# Side-chain changes in a minibinder against a bacterial mRNA interferase

Target, a bacterial mRNA interferase: MKALMMDYKRGDIVLVNFNPQKRAEEVSKVRPAIIISDSDLNQVLDLVTVVALTTNLIDDAEPLRVRISARNDLKQESDAMIEQLRSVAKSRIGETVASLTKGELAKIAYGIKEMLHL

Starting minibinder: PPKRRLRMVRRQLPNPAAPGMVTAYIILDADTDDFLALLAANGPDDYAEMQADDDDDLAIFRDRFDVEEVDD

In silico complex, binder last:
């Protein structure tokens, strides 16, 4: 199944199918996630790096949690879970629902480097 | 301008979804140390898809970028 014709832009919030078997019709495993990998690399590589969102909020948990307000088609306030950094195949990525501000992207990038000791 | 310079760091990382470790490649901008990507098979489904559908992606990647590979 070919992935949708997407730009895969860093900072976009997209729907991602986290079902282990990648069945498109199992919508309950589809969750919003942030594309954090470089936009130019996304055009070349088969895998895209994402950070999953959760509506189970934990206050004051930066840098491992970054608060993302509801916006556009992201209908609920969410936390980016830096510890849920994952590579996913493009075939798992669905529609774009929102995007980060530059400040939010900077906080998430900082958290990733902290977590990976870079 | 010259090719974008990348650093690829190989790591063993805990699998976030299951017990055990996975081999991951962290891609950094070689000039700024910015995080650019994580390349890891987080489970059999993702790894199998990468292996089966597009073996040429790594060749295209290495052709488009100046890649410095580093063991950790």
């Amino acid at each position: 199944m070919k992935a949708l014709m997407m730009d895969y832009k860093r900072g976009d919030i997209v729907l991602v199918n986290f079902n282990p078997q990648k069945r498109a019709e199992e919508v309950s495993k589809v969750r919003p996630a942030i594309i954090i990998s470089d936009s130019d690399l996304n055009q070349v590589l088969d895998l895209v790096t994402v950070v999953a969102l959760t509506t189970n909020l934990i206050d004051d948990a930066e840098p491992l949690r970054v608060r993302i307000s509801a916006r556009n088609d992201l209908k609920q306030e969410s936390d980016a879970m830096i510890e849920q950094l994952r590579s996913v195949a493009k075939s798992r990525i669905g529609e774009t629902v929102a995007s980060l501000t530059k400040g939010e992207l900077a906080k998430i990038a900082y958290g990733i480097k902290e977590m990976l000791h870079l | 301008p010259p090719k974008r310079r990348l650093r690829m760091v190989r790591r063993q990382l805990p699998n976030p979804a299951a017990p055990g470790m996975v081999t991951a490649y962290i891609i950094l901008d070689a000039d700024t140390d910015d995080f650019l990507a994580l390349l890891a098979a987080n489970g059999p489904d993702d790894y199998a898809e990468m292996q089966a559908d597009d073996d040429d992606d790594l060749a295209i990647f290495r052709d488009r970028f100046d890649v410095e590979e580093v063991d950790d």

All structures and effects described here were computed, not measured in experiments.

## Step 1: L38P, D57E and F61Y

Together, L38P, D57E and F61Y were predicted to impair binding severely. In the parent sequence, the best design so far, Leu38 of the third strand lay against target Leu85 and made backbone hydrogen bonds to target Thr49 and Ser87. On the binder's helix, Asp57 sat near target Asp46, and Phe61 covered target Leu41, Val44 and Leu45.

The variant could not be placed reliably and was dropped. Proline lacks a backbone NH and may have disrupted the strand, but its effect was not isolated.

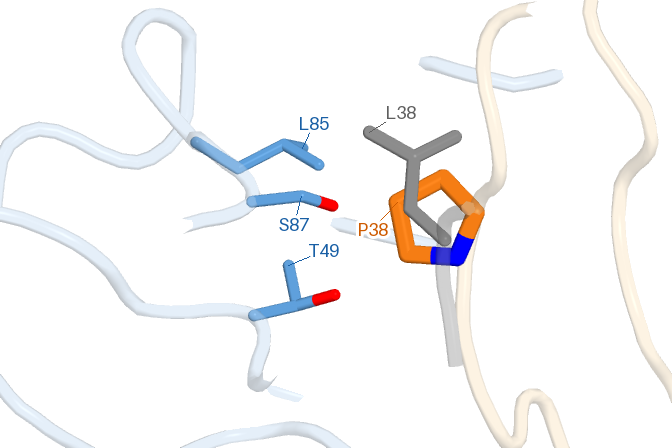
L38P beside target Thr49, Leu85 and Ser87, with the old side chain gray, the new one orange and target residues blue. The close-ups each come from a single predicted structure, whose polar contacts are dashed; the discussion ignores those that don't recur across predictions.

## Step 2: L36G, L38F and M50L

The L36G/L38F/M50L variant was predicted to bind far less strongly. Binder Leu36 had paired backbones with target Asp38 and touched target Leu41, while binder Met50 had rested on target Leu47. No dependable model of the new complex emerged. Flexible glycine could have loosened the strand, or phenylalanine could have crowded target Leu85. The parent sequence stayed.

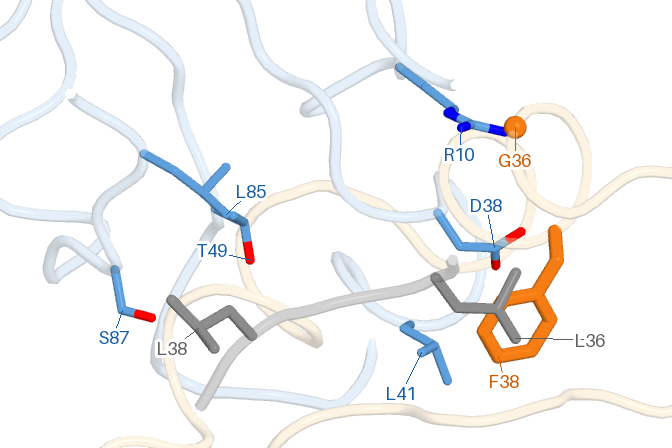
L36G and L38F, laid onto the parent's pose, near target Asp38, Leu41, Thr49, Leu85 and Ser87.

## Step 3: D33G and R64P

In the D33G/R64P variant, predicted recognition of the target was poorer. Binder loop position 33 lost its backbone hydrogen bond to target Lys113, and helix position 64 left target Val44. The binder shifted, and its Phe65 came off target Leu41 and Val44. Proline may have distorted the end of the helix, although either change could have contributed. Neither was kept.

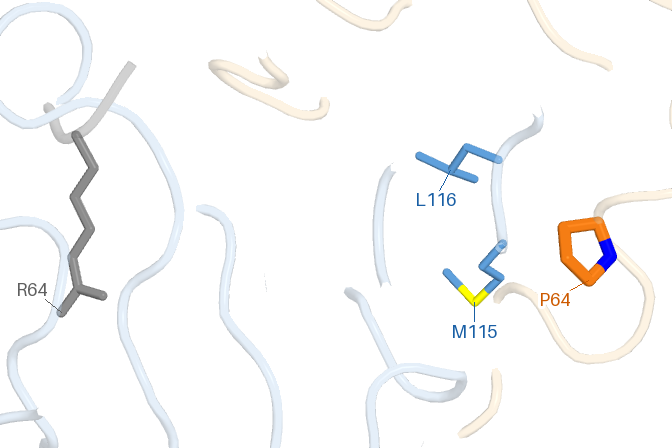
R64P, with the old binder laid onto the new pose and target Met115 and Leu116 drawn.

## Step 4: L36I and D45N

The L36I/D45N variant's predicted affinity was maintained. Binder Ile36 kept the backbone pairing with target Asp38, as might be expected of a strand-friendly residue, but gave up target Leu41. Binder Asn45 lost the aspartate's contacts with target Pro20 and Gln21. These contacts therefore seemed dispensable, but with no gain the parent sequence stood.

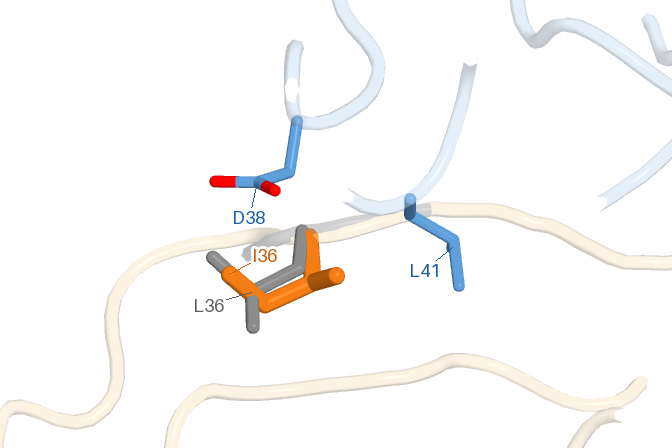
L36I beside target Asp38 and Leu41.

## Step 5: L28Y, D53I and F65Y

The combination of L28Y, D53I and F65Y was predicted to improve binding. On the binder's helix, Asp53 had made no lasting contact, whereas Ile53 grazed target Leu45 and Leu47. Binder Tyr65 retained phenylalanine's packing against target Leu41 and Val44. In the binder's second strand, Tyr28 traded target Leu118 for a light touch on Leu116.

The binder also shifted, and its Gln51 gained hydrogen bonds to target Ser87 and Ala89. Replacing a charge near two leucines plausibly helped, but no single change could be credited. This variant became the parent sequence.

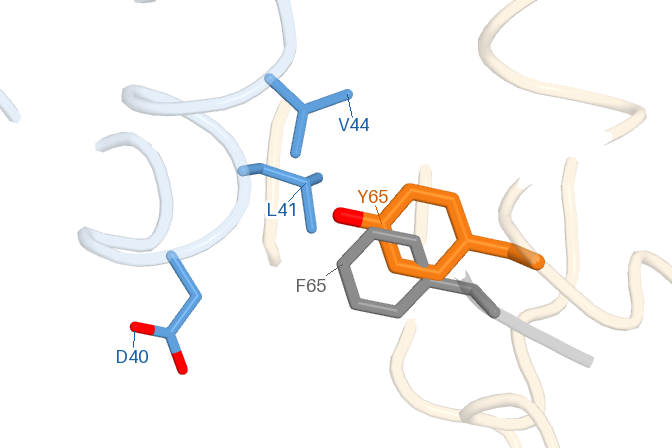
F65Y beside target Asp40, Leu41 and Val44.

## Step 6: L6W, L36H and A52W

As modelled, the L6W/L36H/A52W variant bound much less strongly. The contacts did not readily explain why. Binder Trp6 gained packing against target Asp38 and Leu41, His36 hydrogen-bonded to target Arg10 and Asp38, and Trp52 only skimmed target Leu47, as alanine had. Binder Ala40 did lose its bond to target Ser87. Partly burying a polar histidine or accommodating two bulky rings may have been costly, and the changes were discarded.

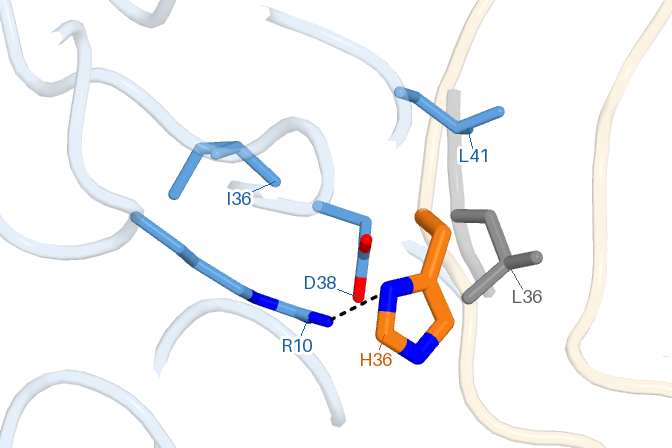
L36H among target Arg10, Ile36, Asp38 and Leu41.

## Step 7: D45V

In the D45V variant, modelled recognition of the target was intact. By now this binder loop position had no stable contact with the target, and valine made none either, which probably explained why removing the charge mattered little. The parent sequence kept Asp45.

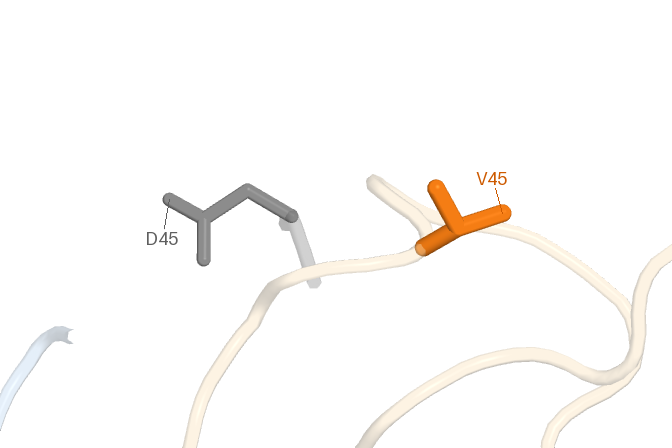
D45V, with the old binder laid onto the new pose and no target residue close enough to draw.

## Step 8: A37V

The A37V variant's computed affinity was about the same. In the binder's third strand, alanine had only brushed the target, while the larger valine packed against target Ser37, Leu41 and Leu45. However, binder Leu39 lost target Leu45, and hydrogen bonds to target Ser87 and Ala89 disappeared. Gains and losses may have cancelled, and Ala37 stayed.

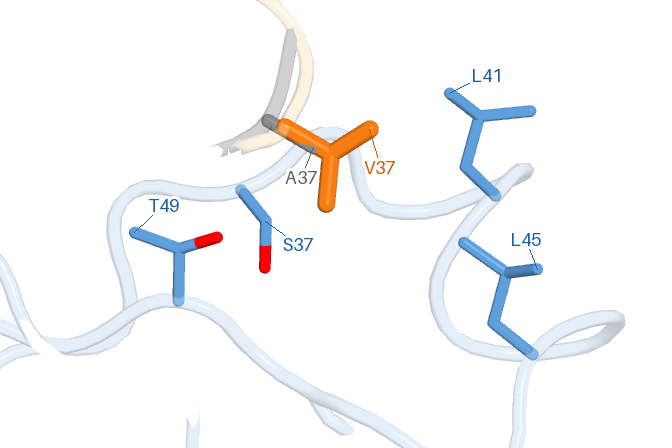
A37V among target Ser37, Leu41, Leu45 and Thr49.

## Step 9: D57N and Y65E

D57N with Y65E was predicted to impair binding. Binder Asn57 engaged target Leu45 and Asp46 more closely than aspartate had, bonding to the latter's backbone. Binder Glu65, however, abandoned the tyrosine's contacts with target Leu41 and Val44, and the binder moved. A carboxylate suits that hydrophobic patch poorly, making Y65E the likelier cause, though it was not tested alone. Both changes were dropped.

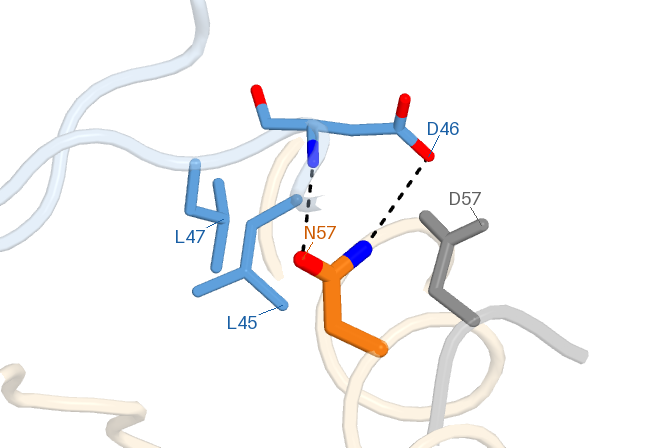
D57N beside target Leu45, Asp46 and Leu47.

## Step 10: A40L

As modelled, the A40L variant bound about as strongly as the parent sequence. Binder Ala40, in a loop, had hydrogen-bonded to target Ser87 through its backbone. Leucine made only glancing contact there, and binder Gln51 lost its bonds to target Ser87 and Ala89. The contacts left it unclear why these losses cost so little. Alanine was retained.

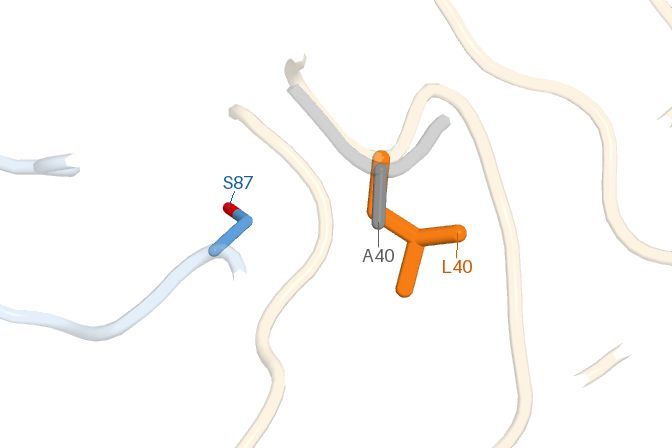
A40L beside target Ser87.

## Step 11: D56R and F61L

In the D56R/F61L variant, predicted recognition of the target was better. On the binder's helix, Asp56 had lacked a steady partner, whereas Arg56 just reached target Asp46. Binder Leu61 rested on target Leu45, as phenylalanine had.

The binder settled differently, with its Leu38 regaining a backbone bond to target Ser87 and its Asp57 engaging target Leu45 and the Asp46 backbone. Reversing a negative charge near an acidic target residue may have helped, as may the smaller leucine. Both changes entered the parent sequence.

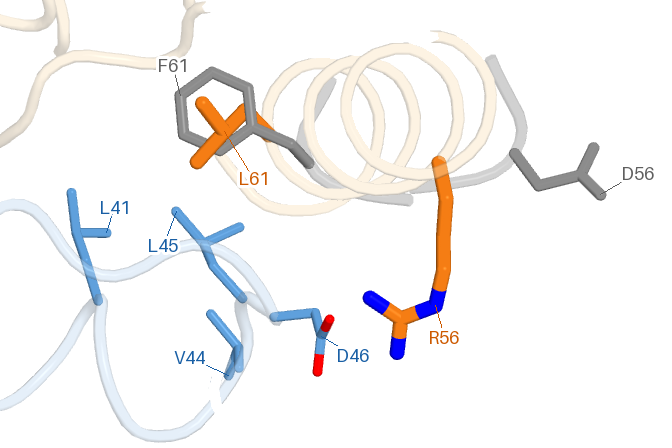
F61L and D56R near target Leu41, Val44, Leu45 and Asp46.

## Step 12: F35Q, L36K and D57Y

The F35Q/L36K/D57Y variant's predicted affinity decreased sharply. Binder Phe35 had nestled against target Ile112 and Leu116, which Gln35 scarcely reached. Binder Lys36 left target Leu41 and formed a salt bridge with target Asp38, while binder Arg4 switched from that aspartate to target Asp40. Binder Tyr57 preserved the earlier contacts at its position.

Making two adjacent hydrophobic residues polar plausibly cost more than a salt bridge could repay. The variant was set aside.

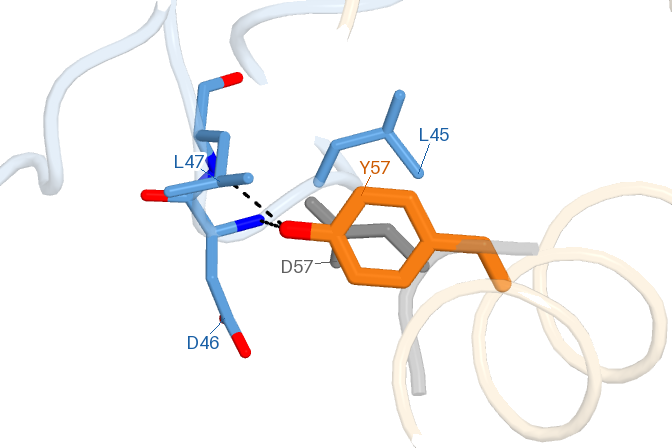
D57Y beside target Leu45, Asp46 and Leu47.

## Step 13: R4A, L13F and F35Y

R4A, L13F and F35Y together were predicted to weaken binding. Binder Ala4 lost the salt bridge to target Asp38, although binder Lys3 formed one instead. Binder Phe13 still met target Leu116, and Tyr35 kept target Ile112 and Leu116 while adding target Arg10 and Ile36. The cause was not evident from the contacts, though the missing arginine and a hydroxyl in nonpolar surroundings were both candidates. None of the changes was kept.

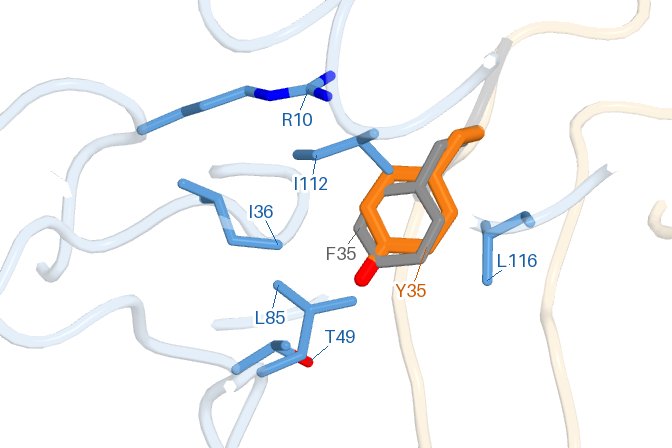
F35Y among target Arg10, Ile36, Ile112 and Leu116.

## Step 14: D54L

The D54L variant was predicted to bind more strongly. On the binder's helix, Asp54 had hardly met target Leu47, whereas leucine packed against it. Binder Leu39 also regained target Leu45. Because this change came alone, the gain could be assigned to it, most likely because a nonpolar side chain replaced a charge beside a hydrophobic surface. It was carried into the parent sequence.

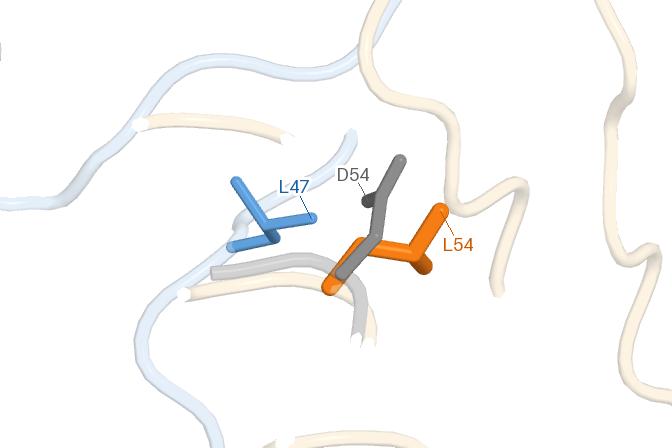
D54L beside target Leu47.

## Step 15: Y28I, F35M and P44V

In the Y28I/F35M/P44V variant, computed recognition of the target was preserved. Binder position 28 remained peripheral. Binder Met35 kept target Ile112 and exchanged target Leu85 and Leu116 for Leu118, while binder Val44 added target Phe18 to proline's contact with target Arg92. One set of hydrophobic contacts apparently stood in for another, and the parent sequence was unchanged.

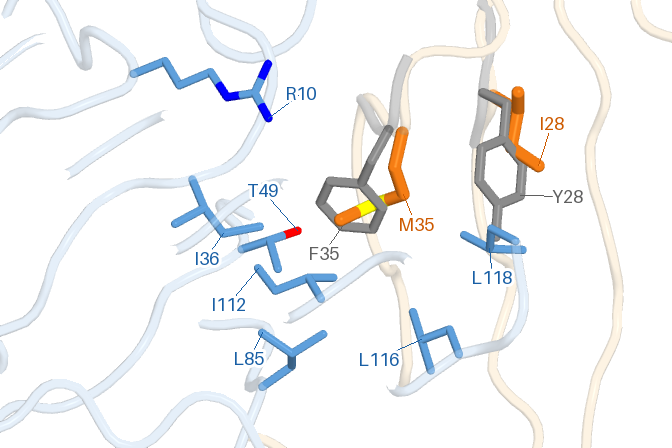
F35M and Y28I near target Leu85, Ile112, Leu116 and Leu118.

## Step 16: N42H and E49R

The N42H/E49R variant's expected affinity held level. In the binder's loop, His42 reproduced asparagine's packing against target Arg86 and its hydrogen bond to the backbone of target Ser87. Binder helix position 49 had no persistent target contact whichever charge it carried, which probably made the reversal harmless. Neither change was adopted.

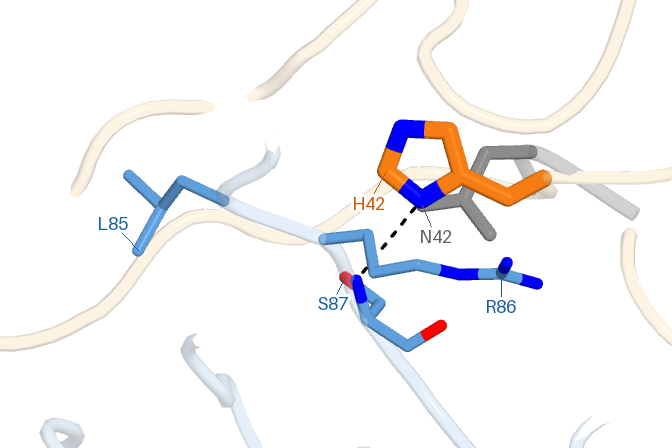
N42H beside target Leu85, Arg86 and Ser87.

## The resulting design

The best design was the step 14 variant, carrying L28Y, D53I, D54L, D56R, F61L and F65Y. Its interface was modelled with confidence, and its predicted binding was far better than that of the start.

Its sequence: PPKRRLRMVRRQLPNPAAPGMVTAYIIYDADTDDFLALLAANGPDDYAEMQAILDRDLAILRDRYDVEEVDD

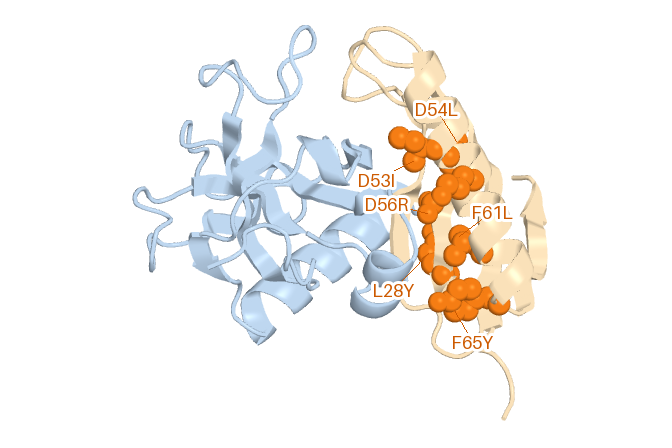
The whole final complex, with the target pale blue, the binder pale orange and side chains that differ from the start as orange spheres.

## What this target wants from a binder

The predictions favored an intact binder strand at positions 36 to 38, with backbone hydrogen bonds to target Asp38, Thr49 and Ser87. Leucine or isoleucine suited binder position 36, and leucine suited 38. Next to them, phenylalanine or methionine at 35 met the hydrophobic surface around target Ile112. The best design also retained the salt bridge from binder Arg4 to target Asp38.

Along the binder's helix, the predictions favored nonpolar side chains facing target Leu41, Val44, Leu45 and Leu47. The clearest evidence was for binder Leu54, while Ile53, Leu61, Tyr65 and the positively charged Arg56 were supported only in combination. Binder positions 37, 40, 42, 45 and 49 tolerated the changes tried without benefit.

The predictions disfavored variants with proline at binder position 38 or 64, phenylalanine at 38, glycine, histidine or lysine at 36, glutamine or tyrosine at 35, or glutamate at 65. Each came with other changes, so these were grounds for caution and not proven causes.